The starting design is a 64-residue minibinder that lays two helices against a largely helical patch of its target, a bacterial phosphoribosyltransferase domain-containing protein.

Target sequence: MECGIPFVSKEGDNHTCWECLTEKRYFRKARAFGVYDGSLMEAIHVFKYGKKAVVSTPLVALLRDTFYHFWGRDNVDLLIPVPLHIKRLRERGFNQAHLLITKWARQDQIPFDGLALSRSRWTQPQTALSRKERKRNIRNAFSVEDSEQIRGKKILLVDDVYTTGSTVNECAKVLMKAEAEWVDVLTLARAV

Starting design: DMSEEELLKIFIKPFKEFIKNFPKSERKKLAKRYSKSVIEMLREYYDDDDIEKEVNEAVDKVLR

In silico complex, binder last:
């Protein structure tokens, strides 16, 4: 059941997206603090490339307030960062989503597990892949490290930018296969 | 490279749009928490005794 995710549709109500009709979503809802443009894009860039963890502090404040706005006082059982590809981790030196969660979880005493998901480094350059192969390239890229830590849990996936939702959907897929109760998504920004 | 004024502006702009989604009765509390977070960030980059004053003034202008 994927109802309750109104802002992730890229089409208006007046036309049908065959890809949306044919692709199952494994997350229940996704929300972002804002649109990935102008000032927010600049703030996220400073966060990604500024080399100081303290830049996360105001972003965590915005993320927390966004969560309580859309979820009210509902508790999630577990915060999980979307894993960063190893090449990006080497470039940046840290996982942005992990840093956001660590500060938030500490402040609000929410359980988090930065190792719950792993991301395979076995991905191929996109330029060499057919359209079907590109979908498969991301489709098995994630695995759950310990299904017992996931079973029955209300999970919030956290990332910095939501684009097509393919990455978070593959994360949600493996979490739901590990029998999570549901998976929701929270990001700083959504690309339009 | 980036000046204190530039970094403050970068983090105030997203808050200005965000706060409009909240009732006026909640905005002062949210602004206070956000100011604290921005002050903490700027103090890691700059050694300026006026950071707290400047951040509070910038955030207060958003509330008007």
């Amino acid at each position: 059941m994927e109802c309750g995710i109104p802002f992730v549709s890229k089409e208006g109500d007046n036309h049908t997206c065959w890809e949306c009709l044919t692709e199952k979503r494994y997350f229940r809802k996704a929300r972002a603090f804002g649109v990935y443009d102008g000032s927010l894009m600049e703030a996220i860039h400073v966060f990604k490339y500024g080399k100081k963890a303290v830049v996360s502090t105001p972003l965590v404040a915005l993320l927390r307030d966004t969560f309580y706005h859309f979820w009210g006082r509902d508790n999630v059982d577990l915060l999980i960062p979307v894993p960063l590809h190893i090449k990006r981790l080497r470039e940046r030196g840290f996982n942005q989503a992990h840093l956001l969660i660590t500060k938030w979880a500490r402040q609000d005493q929410i359980p988090f597990d930065g190792l719950a998901l792993s991301r395979s480094r076995w991905t191929q350059p996109q330029t060499a892949l057919s359209r079907k192969e590109r979908k498969r390239n991301i489709r098995n890229a994630f695995s759950v490290e310990d299904s017992e830590q996931i079973r029955g849990k209300k999970i919030l996936l956290v990332d910095d930018v939501y684009t097509t939702g393919s990455t978070v959907n593959e994360c949600a897929k493996v979490l739901m296969k590990a029998e999570a109760e549901w998976v929701d998504v929270l990001t700083l920004a959504r690309a339009v | 490279d980036m000046s204190e004024e530039e970094l403050l502006k970068i983090f105030i702009k997203p808050f200005k749009e965000f706060i409009k989604n909240f009732p006026k009765s909640e905005r002062k509390k949210l602004a206070k928490r956000y100011s604290k977070s921005v002050i903490e960030m700027l103090r890691e980059y700059y050694d300026d005794d006026d950071i707290e004053k400047e951040v509070n003034e910038a955030v207060d202008k958003v509330l008007r």

On the binder's first helix, Phe11 rests on target Ala43, Val55, Pro58 and Leu59. On the second, Tyr34 covers target Pro58 and Leu62, Met41 and Tyr45 meet target Val54 and Val55, and Arg33 forms a salt bridge with target Asp65. All structures and binding effects described here are computed, not measured. Each step mutates the baseline, the best binder so far.

## Step 1

The mutation p.Leu7Met is predicted to boost binding. In the first helix, Leu7 only grazes target Val46, whereas methionine packs against it, probably helped by its longer, flexible chain. Binder Phe18 and Asn21 also gain contacts around target Phe7. Met7 enters the baseline.

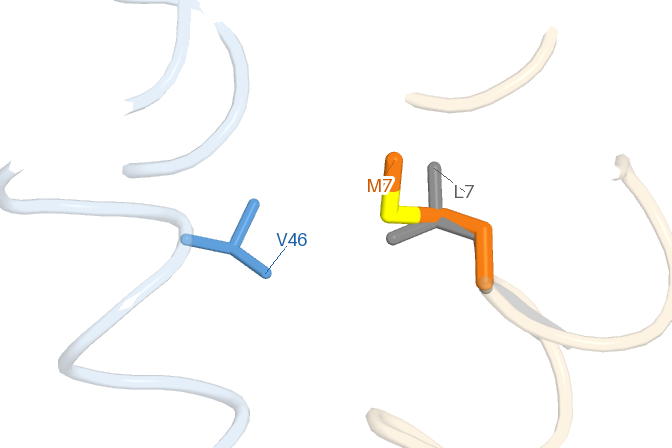
The p.Leu7Met mutation beside target Val46, with the old side chain gray, the new one orange and target residues blue. Each close-up shows one of several predicted models, with close polar atoms joined by dashes; the text goes by what most predictions agree on, which may be fewer bonds.

## Step 2

With p.Tyr34Val, the design is expected to be a much weaker binder. No reliable pose emerges, so the new contacts are unknown. Valine is plausibly too short to replace the ring covering target Pro58 and Leu62, and it is less suited to a helix. Tyr34 stays.

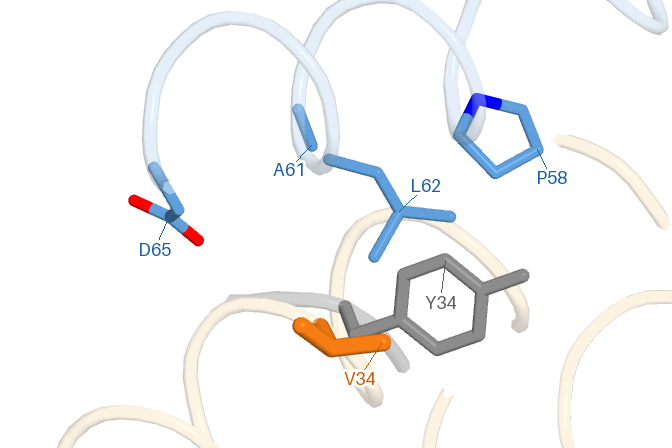
The p.Tyr34Val mutation with target Pro58, Ala61, Leu62 and Asp65.

## Step 3

The loop mutation p.Phe22Trp is predicted to be neutral. Phe22 lies on target Phe7 in this baseline, while tryptophan sits against target Asp65 and His69. Binder Phe18 loses its contact with Asp65, so gains and losses may cancel. The baseline is unchanged.

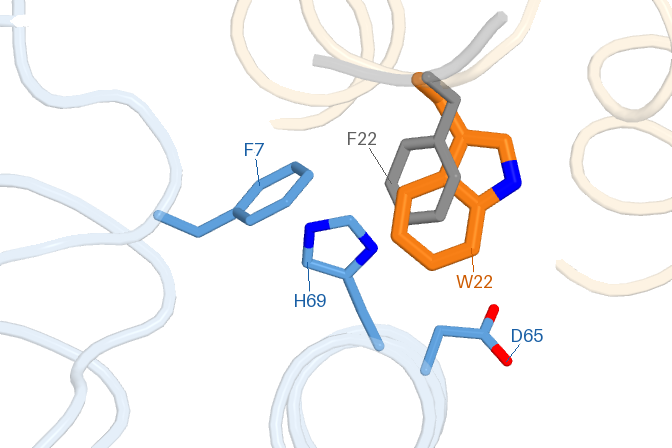
The p.Phe22Trp mutation with target Phe7, Asp65 and His69.

## Step 4

Predicted binding is essentially unchanged by p.Glu17Ser. Glu17, in the first helix, packs against target Val8, which the shorter serine hardly reaches. That contact appears to contribute little, and the mutation is not kept.

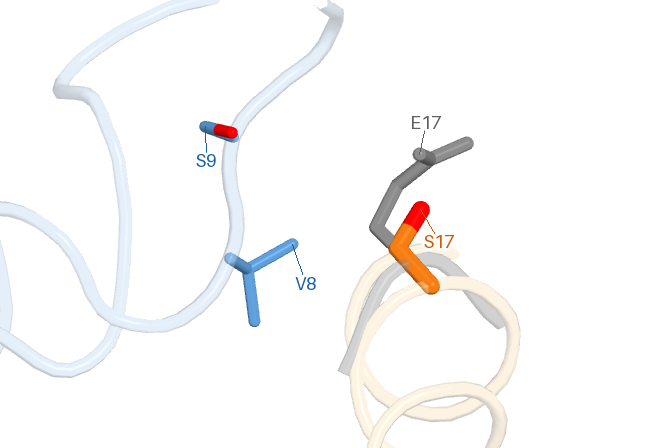
The p.Glu17Ser mutation near target Val8 and Ser9.

## Step 5

Together, p.Glu17Leu, p.Ser37Pro and p.Glu44Gln are predicted to diminish binding. Leu17 still touches target Val8, and Pro37 adds target Ala61 to the serine's partners, Thr57 and Pro58. Gln44 keeps target Val54 but loses a backbone hydrogen bond to target Lys52. Proline may strain the second helix, though the effects cannot be separated. All are discarded.

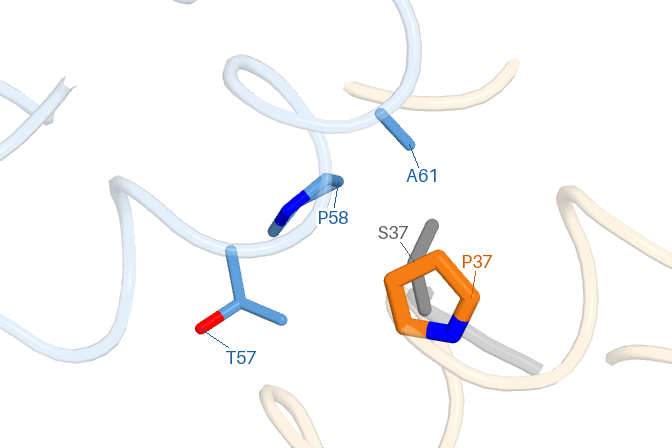
The p.Ser37Pro mutation with target Thr57, Pro58 and Ala61.

## Step 6

A variant carrying p.Asp1Ser, p.Phe11Gln and p.Phe22Leu is predicted to bind far worse. It cannot be placed on the target with confidence. Asp1 has no stable contact to lose, and Phe22 touches target Phe7. The likeliest cause is polar glutamine replacing Phe11 among nonpolar target residues, but this step does not isolate it. The baseline stands.

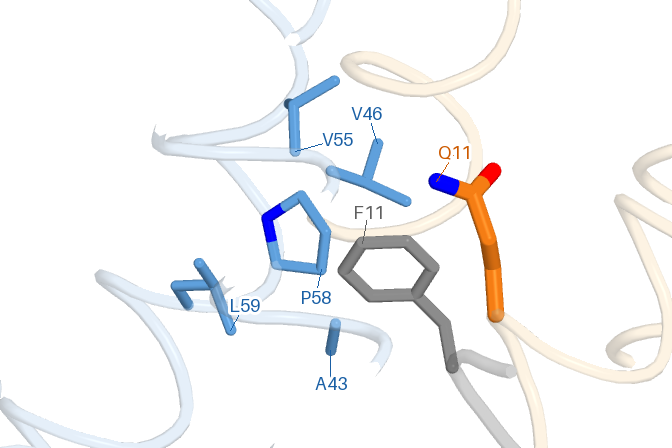
The p.Phe11Gln variant laid onto the earlier design's pose, with target Ala43, Val46, Val55, Pro58 and Leu59.

## Step 7

The mutation p.Tyr45Met is predicted to be beneficial. In the second helix, methionine meets the same target residues as tyrosine, Lys52, Val54 and Val55, while binder Glu44 loses its backbone hydrogen bond to Lys52. These contacts do not explain the gain, although a flexible chain might fit the valines more closely. Met45 joins the baseline.

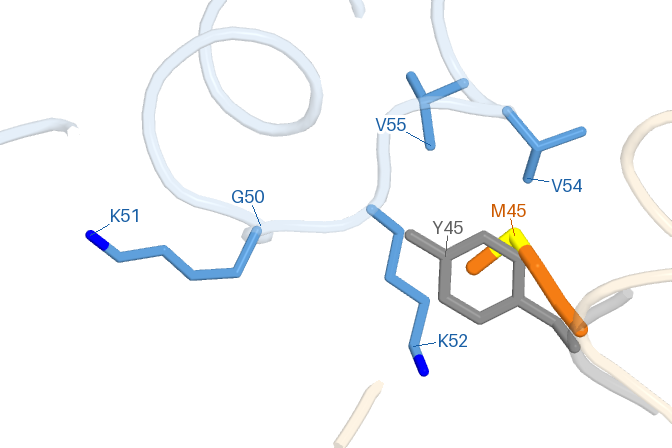
The p.Tyr45Met mutation with target Lys52, Val54 and Val55.

## Step 8

Combining p.Glu4Asp, p.Glu17Ser and p.Tyr34Val is predicted to diminish binding sharply. Position 4 has no lasting contact either way, Ser17 releases target Val8, and binder Met2 leaves target Val46. Val34 loses target Pro58 and only brushes Leu62 and Asp65. Steps 2 and 4 point to Val34 as the main liability. Nothing is carried forward.

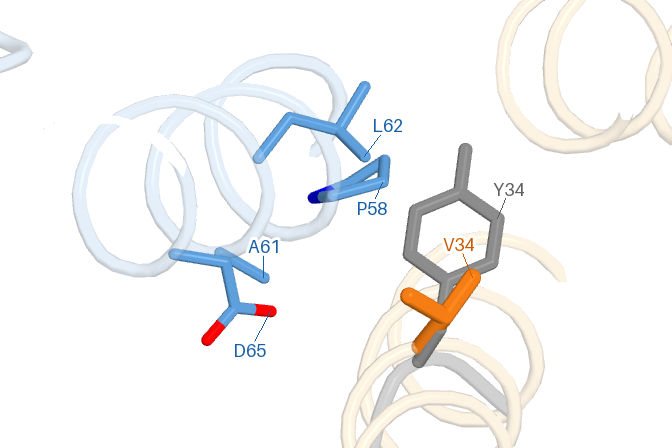
The p.Tyr34Val mutation beside target Pro58, Ala61, Leu62 and Asp65.

## Step 9

With p.Met7Ile, p.Phe11Tyr and p.Lys13Met, the design is expected to be a weaker binder. Ile7 and Met13 preserve contacts with target Val46 and Ser39, respectively. Tyr11 keeps target Ala43, Pro58 and Leu59 but trades packing on Val55 for a hydrogen bond to its backbone. Burying a hydroxyl may cost more than that bond returns, though any of the mutations could be responsible. The baseline is retained.

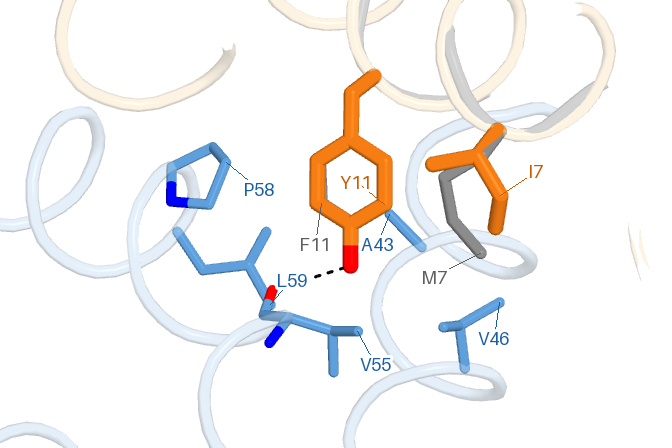
The p.Phe11Tyr and p.Met7Ile mutations with target Ala43, Val46, Val55, Pro58 and Leu59.

## Step 10

Applied alone to the current baseline, p.Tyr34Val is predicted to be strongly deleterious. Valine gives up target Pro58 and makes only glancing contact with Leu62 and Asp65. Binder Arg33 is no longer near the like charge of target Arg64, but any relief seems too small to offset the missing ring. Tyr34 remains.

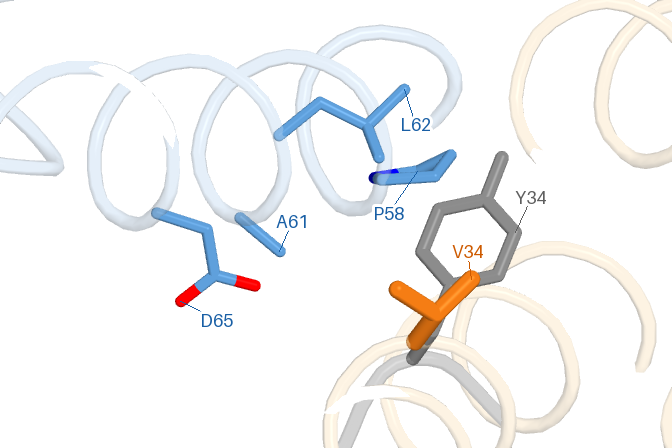
The p.Tyr34Val mutation facing target Pro58, Ala61, Leu62 and Asp65.

## Step 11

The set p.Phe11Ser, p.Leu30Met and p.Tyr34Phe is predicted to bind much worse. Ser11 touches target Phe47 instead of the phenylalanine's hydrophobic patch. Met30 stays on target Asp65, while Phe34 keeps target Leu62 but loses Pro58. Vacating the patch is a plausible cause, although the change at position 34 may contribute. The set is dropped.

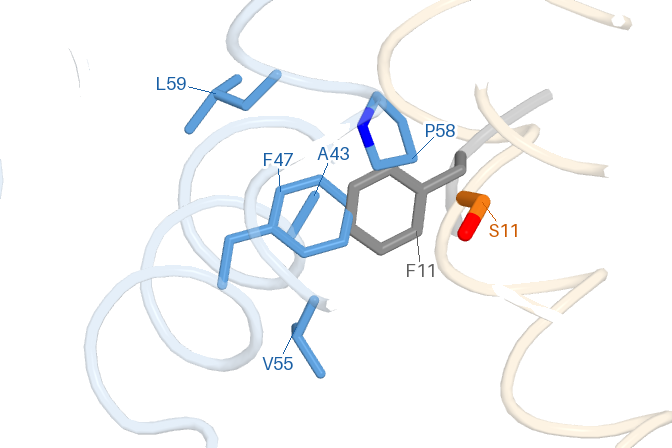
The p.Phe11Ser mutation with target Ala43, Phe47, Val55, Pro58 and Leu59.

## Step 12

Jointly, p.Phe18Leu, p.Arg33Leu and p.Ser37His are predicted to diminish binding greatly. In the first helix, Leu18 keeps target Phe33 and Asp65 and gains Leu62, but loses Phe7 and Val8. Leu33 forfeits the salt bridge to target Asp65, and His37 adds contact with target Ala61. The lost ring, lost charge pair and added bulk could each matter. None is adopted.

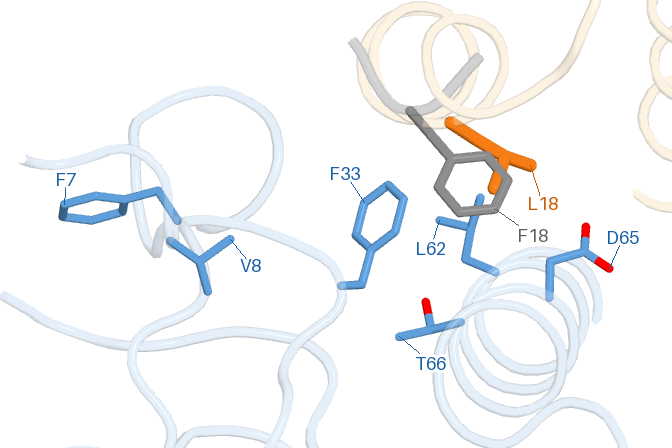
The p.Phe18Leu mutation with target Phe7, Val8, Phe33, Leu62 and Asp65.

## Step 13

With p.Lys13Arg, p.Phe22Trp and p.Ser37Gly, the design is expected to be a stronger binder. Arg13 lets go of target Ser39, and Gly37 only skims target Thr57 and Pro58. Trp22 leaves target Phe7, retains His69, adds Phe33, Asp65 and Thr66, and hydrogen-bonds to the Phe33 backbone. Binder Ile10 and Phe11 also reach target Val46.

Tryptophan alone is predicted to be neutral in step 3, so it cannot take sole credit. Glycine may let the binder settle differently. All three mutations enter the baseline.

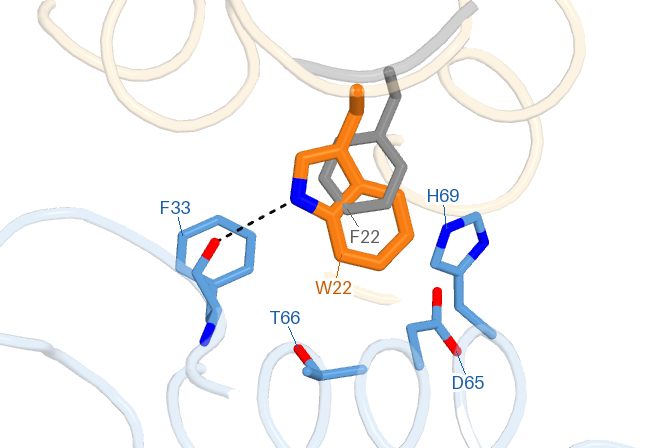
The p.Phe22Trp mutation with target Phe33, Asp65, Thr66 and His69, with the old binder laid onto the new pose.

## Step 14

On its own, p.Phe11Leu is predicted to be highly deleterious. Phenylalanine spans target Ala43, Val46, Val55 and Pro58, whereas leucine holds only Ala43. Binder Glu26 also loses a hydrogen bond to target His69. Hydrophobicity alone appears insufficient without the ring's size and shape. Phe11 is retained.

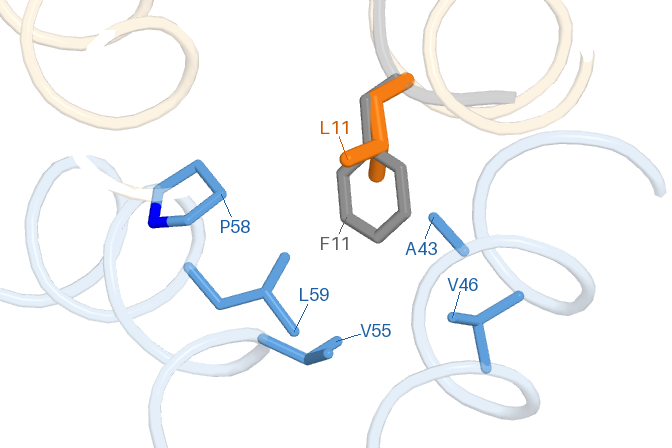
The p.Phe11Leu mutation with target Ala43, Val46, Val55, Pro58 and Leu59.

## Step 15

The mutation p.Lys29Gln is predicted to be neutral. From the second helix, Lys29 has only marginal contact with target Asp65, and glutamine has none that persists. The charge seems dispensable here, and the baseline does not change.

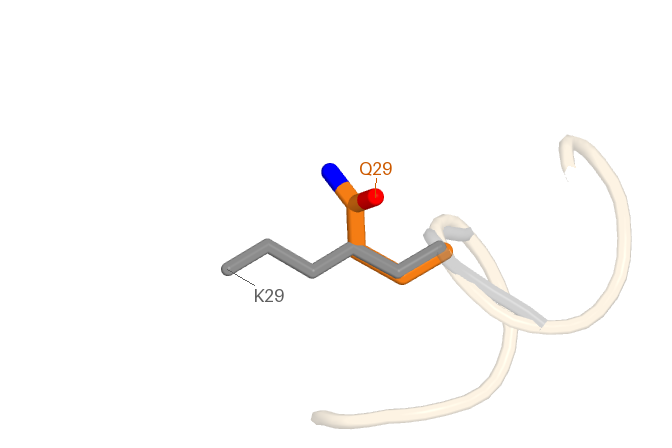
The p.Lys29Gln mutation, with no target residue close enough to be drawn.

## Step 16

A design with p.Phe11Leu, p.Arg33Leu and p.Glu44Thr is expected to be a far weaker binder. It yields no dependable pose. The mutations remove the Phe11 ring, the charge that pairs with target Asp65 and the glutamate touching target Val54. Step 14 suggests that Leu11 could account for much of the loss. The variant is set aside.

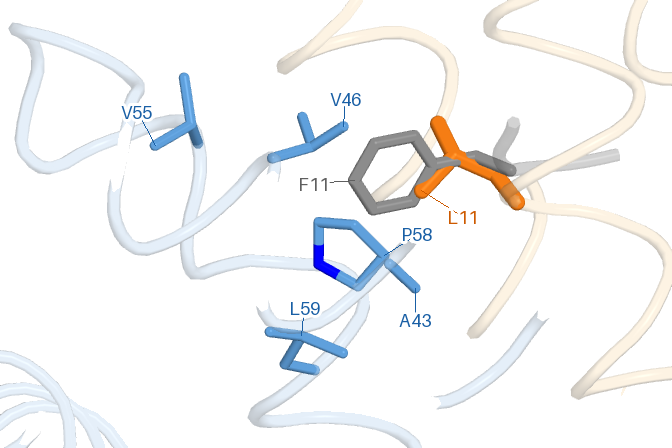
The p.Phe11Leu mutation beside target Ala43, Val46, Val55, Pro58 and Leu59.

## What the target wants

The best design comes from step 13 and carries p.Leu7Met, p.Lys13Arg, p.Phe22Trp, p.Ser37Gly and p.Tyr45Met. It is predicted to bind far better than the starting design, with a confidently modelled interface.

Final design: DMSEEEMLKIFIRPFKEFIKNWPKSERKKLAKRYSKGVIEMLREMYDDDDIEKEVNEAVDKVLR

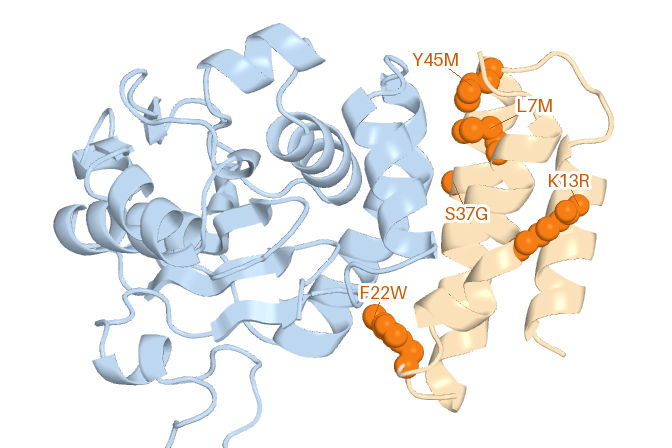
The final complex, with the target pale blue, the binder pale orange and side chains that differ from the start as orange spheres.

The predictions favor aromatic anchors on either side of the nonpolar surface around target Pro58: binder Phe11 against Ala43, Val46 and Val55, and binder Tyr34 against Leu62. They also favor flexible methionines at binder position 7, on target Val46, and position 45, on target Lys52 and Val54, alongside the untested Met41. Trp22, against target Phe33 and His69, is favored only in combination with Arg13 and Gly37.

Binder Phe18 and the Arg33 salt bridge to target Asp65 seem worth preserving, although neither is tested alone, while positions 17 and 29 tolerate the neutral polar residues tried. The clearest changes to avoid are leucine at position 11 and valine at position 34. Polar groups at position 11, and proline or histidine at position 37, are also suspect, though they appear only in combinations predicted to bind worse.